Biochemist: Which surface does this minibinder cover? The target is an RNA-binding S4 domain-containing protein from Desulfobulbaceae.

Target sequence: MQQENHRLVTITTSYIELDKLLKRENMVASGGEARFLISQGTALVNGSKEIRKRRKLYPGDTVDFDGVTLHITTSSSCSAQKGLVEQED

Starting binder: PPLNFPYNPEDVIEVARMIERSPEARAALRRAVREGSMDDEFAVAHLIRKAFRKKGYSPKEAQALTHFVLEMLLERVANQ

The two are predicted to dock like this:
């Protein structure tokens, strides 16, 4: 039985760029390394090879890198509701 | 500074040996040292990191071990 290498990655913004995601998750040491490895086809986004280092990733997207699957999610998925706080009544 | 998590020192030796046995990895290390090639350094770092991940280290642990092994290997090439 294969061990699952799935990680949830919570973002508080509407998206995160692929290179910043890999650096944040300790999958690479630097932005330079991220750009190099992405350009080599090391990352799959939603099952497809992605070579664009600035690829935007939204909640619901998945990234496969080095045998790990990163699932993009948001703890602020209700931000539209919280944005309505400015509309007091 | 020393590594601040438990690891198997034999894993370090084994990964370093794996890199030193690869003609392609040795050539990349030489270019990294002689020419300042960051891309070749990234390529070797990636091989090392994958090896530690396969041995069961977390991403953060694998990153720290990779830095340690890579610095050691670069220093060895620089002293040849």
């Amino acid at each position: 039985m294969q061990q699952e290498n799935h990680r949830l990655v919570t973002i508080t913004t509407s998206y995160i760029e692929l290179d910043k995601l890999l650096k944040r998750e300790n999958m690479v040491a630097s932005g330079g390394e991220a750009r190099f490895l992405i350009s080599q086809g090391t990352a799959l986004v939603n099952g497809s090879k992605e070579i664009r280092k600035r690829r935007k990733l939204y909640p619901g997207d998945t990234v496969d890198f080095d045998g790990v699957t990163l699932h993009i999610t948001t703890s602020s998925s209700c931000s539209a509701q919280k944005g309505l706080v400015e509309q007091e009544d | 500074p020393p590594l601040n998590f438990p690891y198997n020192p034999e894993d370090v030796i084994e990964v370093a040996r794996m890199i030193e046995r690869s003609p392609e990895a040795r050539a990349a290390l030489r270019r990294a040292v002689r020419e300042g090639s960051m891309d070749d350094e990234f390529a070797v770092a990636h091989l090392i990191r994958k090896a530690f991940r396969k041995k069961g280290y977390s991403p953060k642990e694998a990153q720290a071990l990779t830095h340690f092994v890579l610095e050691m290997l670069l220093e060895r090439v620089a002293n040849q």

Structural biologist: It covers a helical face of the target bearing G32, E33, F36 and L37, along with loop residues M27, A29 and D66. The binder's third helix supplies most of the contacts, and its fourth reaches M27 and A29. All structures and binding changes here are computed, not measured.

Biochemist: Is A45->K, in the binder's third helix, favourable or unfavourable for binding?

Structural biologist: Unfavourable, as predicted. Alanine only grazes the target's E33, whereas lysine forms a salt bridge with it. However, binder H46 loses its hydrogen bond to target D66, R49 loses its bond to the target's M27 backbone, and Q63 leaves target A29. Binder R49 and R53 gain contacts with D66, but the rearrangement apparently costs more than it returns. The starting design remains the incumbent, our best so far.

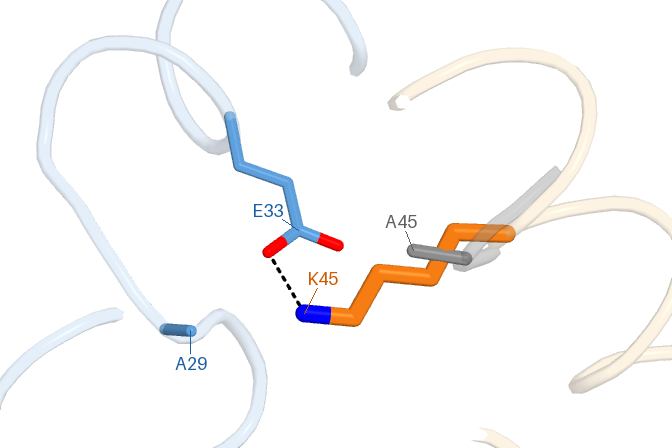
A45->K near target A29 and E33, with the old side chain gray, the new one orange and target residues blue. Each close-up shows one of several predicted models, with close polar atoms joined by dashes; only those that persist from model to model count as bonds in the text.

Biochemist: Is F42->H, in the same helix, likely to gain or lose affinity?

Structural biologist: It is predicted to lose a great deal. Phenylalanine lies against the target's G32, E33 and F36, where glycine leaves room for a broad ring. The mutant has no reliable docking position. Histidine's smaller, more polar ring probably covers that patch poorly.

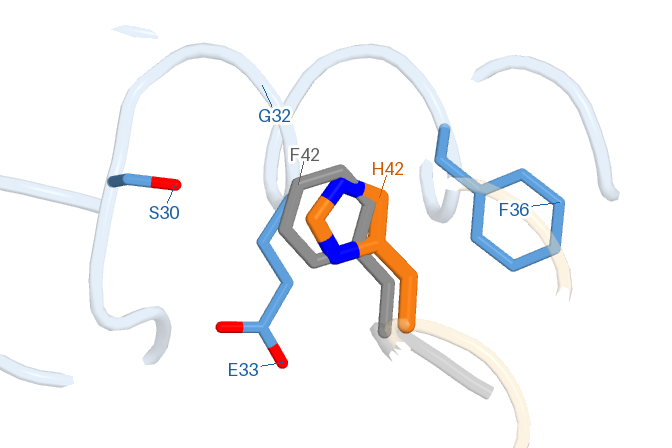
F42->H beside target G32, E33 and F36.

Biochemist: Is H46->Y with R49->Q a neutral change?

Structural biologist: No, it is predicted to be strongly detrimental. In the incumbent, H46 rests on target L37 and hydrogen-bonds to D66, while R49 ties the target's M27 backbone to E33. Tyrosine is bulkier and glutamine is uncharged. With no dependable complex to inspect, I cannot divide the blame.

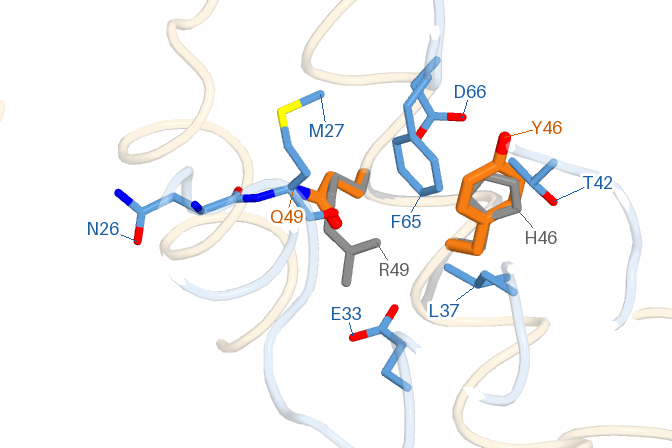
H46->Y and R49->Q overlaid on the earlier design's pose, near target M27, E33, L37 and D66.

Biochemist: Is R53->K with Q63->H worth synthesizing for tighter binding?

Structural biologist: No, it is expected to bind far worse. R53, in the third helix, only brushes target N5 and V68, and Q63, in the fourth, sits against A29. The mutant's placement is uncertain, and those modest contacts do not explain so large a loss.

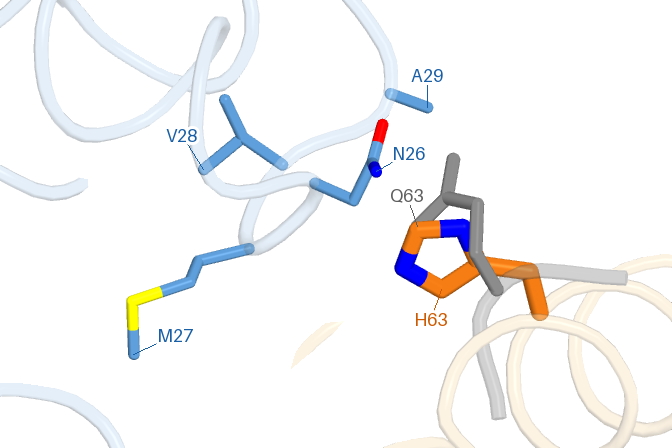
Q63->H beside target N26, M27, V28 and A29.

Biochemist: Do F42->A, P59->T and K60->A together make the binder stick better?

Structural biologist: No, modelled binding is much worse, with no convincing fit. Alanine removes the ring covering target G32, E33 and F36. In the fourth helix, threonine replaces a proline resting on target M27, and alanine replaces a lysine skimming N26. I suspect the missing ring, though this mutant does not isolate it.

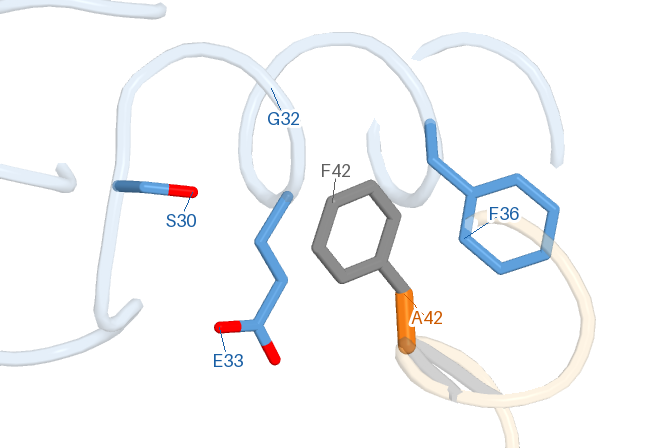
F42->A overlaid on the earlier design's pose, near target G32, E33 and F36.

Biochemist: Which way does P59->R alone move binding?

Structural biologist: The prediction is unfavourable. Proline contacts target M27 from the start of the fourth helix, while the arginine mutant cannot be placed with confidence. A long, positive side chain may be awkward here, with the target's R7 nearby.

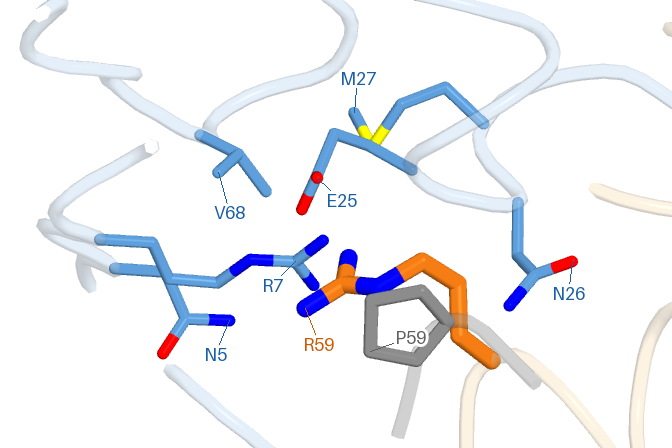
P59->R near target R7, N26 and M27.

Biochemist: Should A43->S gain or lose affinity?

Structural biologist: Likely neither; predicted affinity holds. Serine sits against target F36 as alanine does, and binder D39 gains a salt bridge to target R35 without evident benefit. This third-helix position seems to accept either small residue. The incumbent stays.

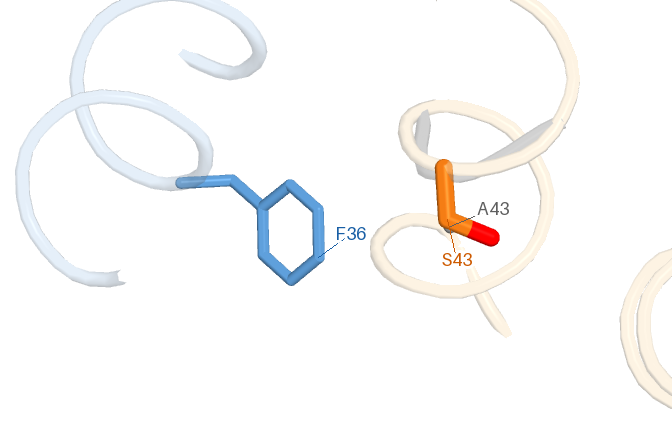
A43->S beside target F36.

Biochemist: Is the combination of D39->E, F42->V and R53->Y neutral?

Structural biologist: No, it is computed to be very harmful, and no trustworthy complex emerges. The incumbent's D39 and F42 both lean on target F36, while R53 is peripheral. Valine is short and branched, so it may not replace a flat ring, but the other mutations could also contribute.

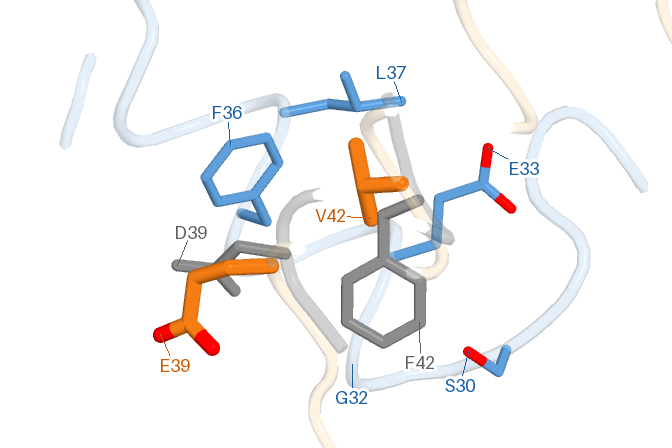
F42->V and D39->E near target G32, E33, F36 and L37.

Biochemist: Would D39->M, F42->Y and K60->R be worth making together?

Structural biologist: No, predicted binding falls steeply. Methionine removes a charge beside target F36, tyrosine adds a hydroxyl to the ring over G32, and arginine alters a glancing contact with N26. The docking is too uncertain to show which matters, so this does not rule out any one of them.

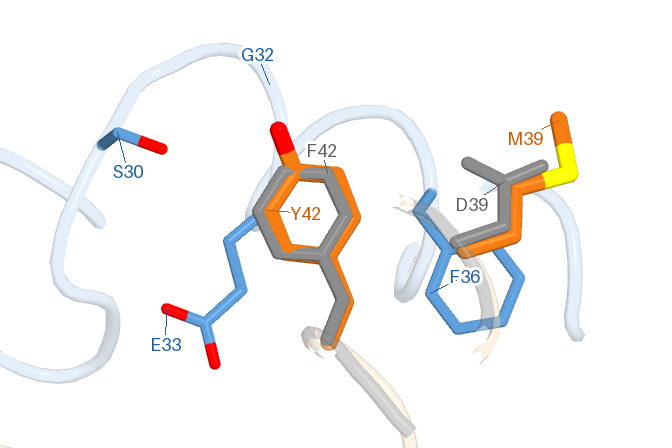
F42->Y and D39->M near target G32, E33 and F36.

Biochemist: Does F42->P with R49->Y improve the grip?

Structural biologist: No, the predicted grip is far weaker, without a settled binding position. Proline removes the ring on target F36 and may distort the third helix, while tyrosine lacks the charge that R49 offers target E33. Either could be enough.

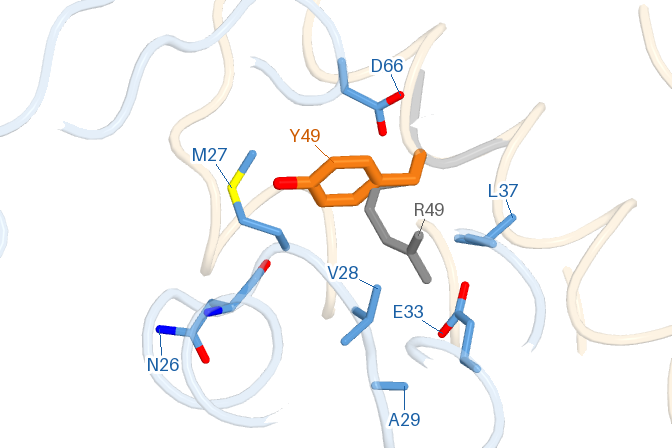
R49->Y overlaid on the earlier design's pose, near target M27, E33 and D66.

Biochemist: Is R49->Y by itself favourable or unfavourable?

Structural biologist: Strongly unfavourable in the prediction, so this mutation does harm even with F42 intact. Arginine both hydrogen-bonds to the target's M27 backbone and forms a salt bridge with E33. The mutant has no credible fit, presumably because a rigid, neutral ring cannot do both jobs.

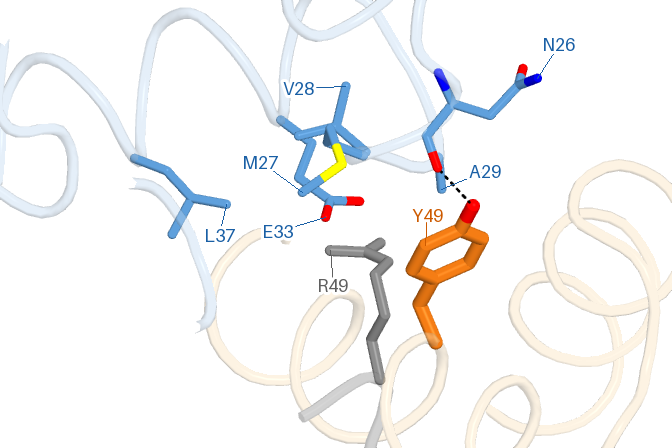
R49->Y beside target M27, A29 and E33.

Biochemist: Is F42->Y with P59->S likely to gain or lose affinity?

Structural biologist: It is predicted to gain, and becomes the incumbent. Tyrosine keeps the ring's contacts with target G32, E33 and F36. Serine gives up proline's contact with M27, but hydrogen-bonds to target R7 and touches N26. Binder R53 also comes close to R7, an apparently tolerable meeting of like charges. Serine's bond is a plausible source of the gain, but neither mutation is isolated.

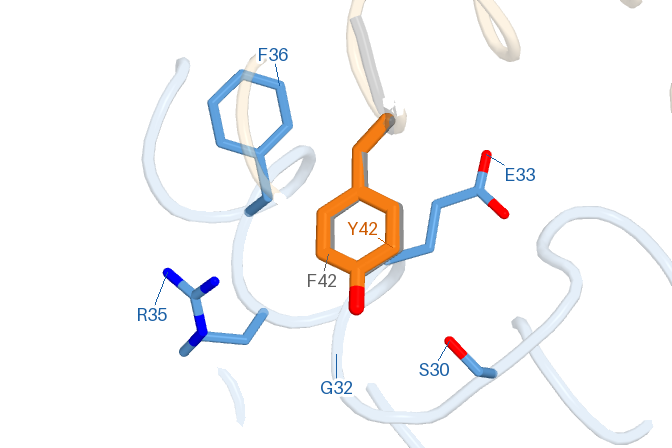
F42->Y beside target G32, E33, R35 and F36.

Biochemist: On that new incumbent, is Y42->R neutral?

Structural biologist: No, the computed loss is large. Tyrosine's cover over target G32, E33 and F36 is removed, and no reliable arrangement replaces it. Although arginine could in principle pair with E33, this patch seems to need a six-membered aromatic ring.

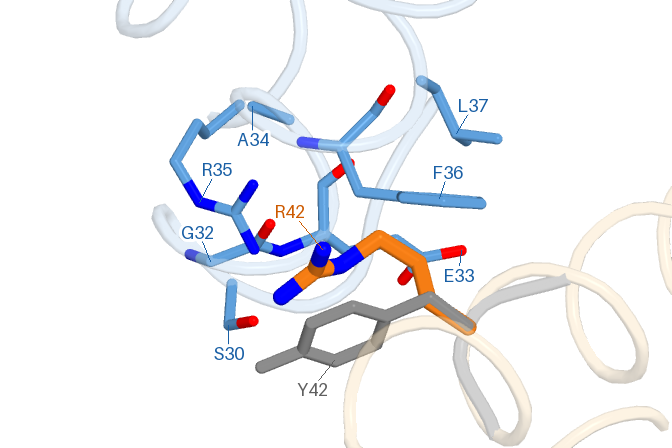
Y42->R overlaid on the earlier design's pose, near target G32, E33 and F36.

Biochemist: Is K60->E worth synthesizing?

Structural biologist: No, it is expected to bind worse. In the incumbent, lysine lies against target N26, whereas glutamate keeps no lasting contact. Binder H46 also loses its packing against target D66. The shorter, negative side chain probably suits this loop less well.

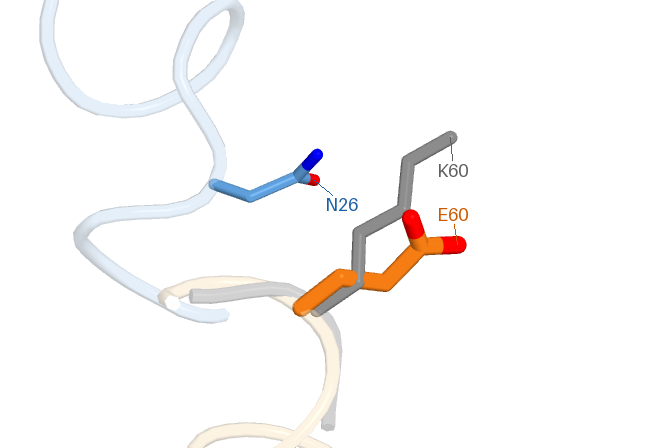
K60->E near target N26.

Biochemist: Does Q63->L make the binder stick better?

Structural biologist: Yes, it improves predicted binding and joins the incumbent. Glutamine rests only on target A29, while leucine also reaches N26 and V28. A branched, nonpolar side chain seems to fit this loop more snugly, with no amide to strip of water.

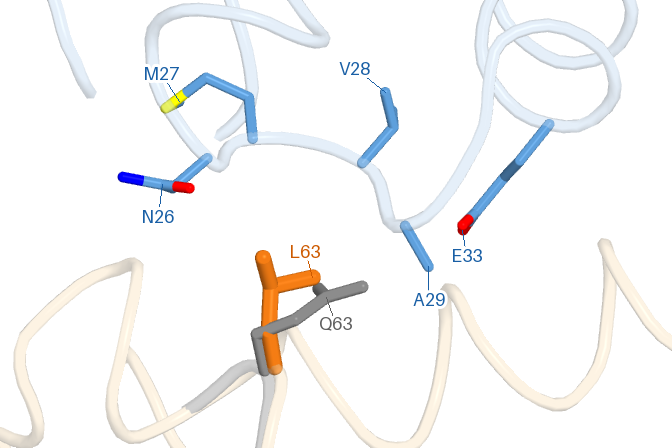
Q63->L beside target N26, V28 and A29.

Biochemist: Is H46->R favourable or unfavourable?

Structural biologist: Very unfavourable, by the prediction. Histidine fits against target L37 while hydrogen-bonding to D66. Arginine might seem a natural partner for aspartate, yet the mutant finds no well-defined position. It is probably too long for this spot.

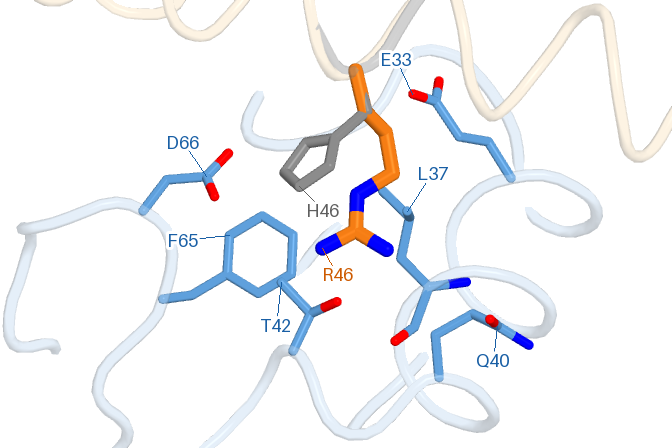
H46->R overlaid on the earlier design's pose, near target L37 and D66.

Biochemist: Do Y42->F, H46->L and S59->P together gain or lose affinity?

Structural biologist: They are predicted to lose heavily. Phenylalanine keeps the ring's contacts. Leucine touches target L37 but cannot hydrogen-bond to D66, and proline trades target R7 and N26 for V68. Binder R49 and R53 engage D66, while L63 slips off target N26 and A29. Losing histidine's bond may let the binder shift, but the mutant also undoes an earlier beneficial pair.

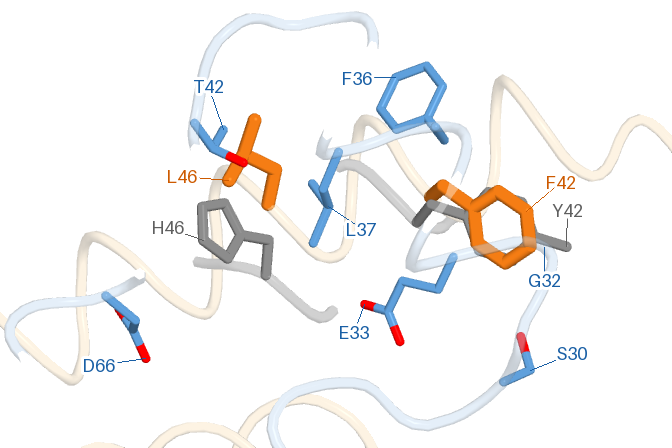
Y42->F and H46->L near target G32, F36, L37 and D66.

Biochemist: Is the set L47->V, S58->M and E71->G neutral?

Structural biologist: No, it is predicted to be beneficial, and all three enter the incumbent. Position 47 in the third helix and position 71 in the fourth have no persistent target contact before or after. In the loop between the helices, serine grazes target E4 and methionine makes no stable contact. The contacts do not explain this gain.

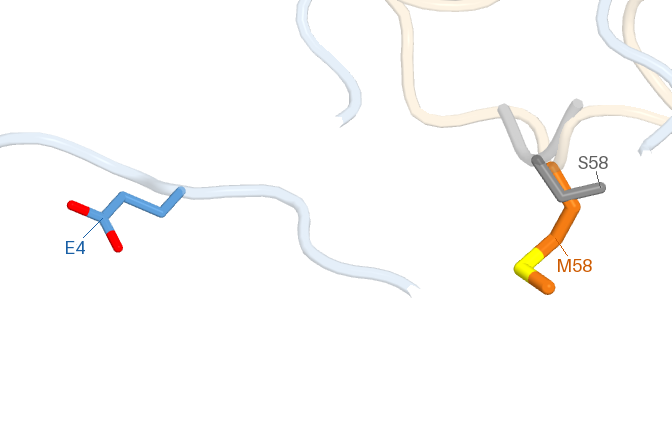
S58->M near target E4.

Biochemist: Is H67->K worth making for tighter binding?

Structural biologist: Probably not; modelled binding looks unchanged. Neither residue at this fourth-helix position keeps in touch with the target, which may be why the swap matters little. The incumbent keeps histidine.

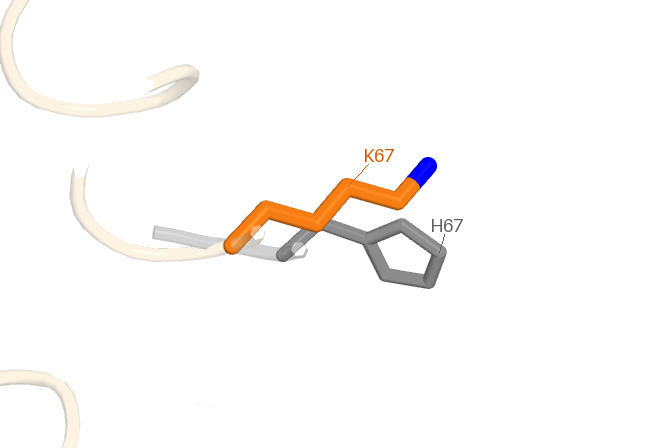
H67->K, with no target residue close enough to be drawn.

Biochemist: Which design comes out best overall?

Structural biologist: The one carrying F42->Y, L47->V, S58->M, P59->S, Q63->L and E71->G. It is predicted to bind far better than the start, with a confidently modelled interface.

Final binder: PPLNFPYNPEDVIEVARMIERSPEARAALRRAVREGSMDDEYAVAHVIRKAFRKKGYMSKEALALTHFVLGMLLERVANQ

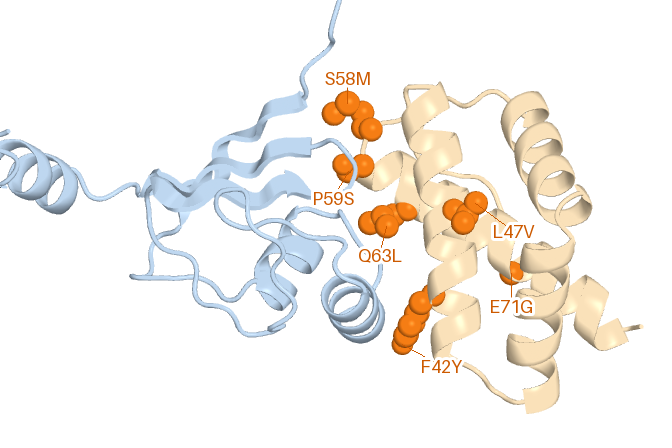
The whole final complex, with the target pale blue, the binder pale orange and side chains that differ from the start as orange spheres.

Biochemist: So what does this target want from a binder?

Structural biologist: On the binder's third helix, the predictions favour tyrosine or phenylalanine at 42 over target G32, E33 and F36, and a small residue at 43 against F36. They favour histidine at 46, between target L37 and D66, and arginine at 49, linking E33 to the M27 backbone. Binder D39 and K50 add packing against F36 and D66, respectively.

On the fourth helix, they favour leucine at 63 against target N26, V28 and A29, and lysine at 60 beside N26. Serine at 59 hydrogen-bonds to target R7, though its benefit appears only in combination with Y42.

They argue against histidine or arginine at 42, lysine at 45, arginine at 46 or 59, tyrosine at 49 and glutamate at 60. Above all, they favour preserving the aromatic packing and the bonds made by H46 and R49, since a new salt bridge does not necessarily repay the contacts it disturbs.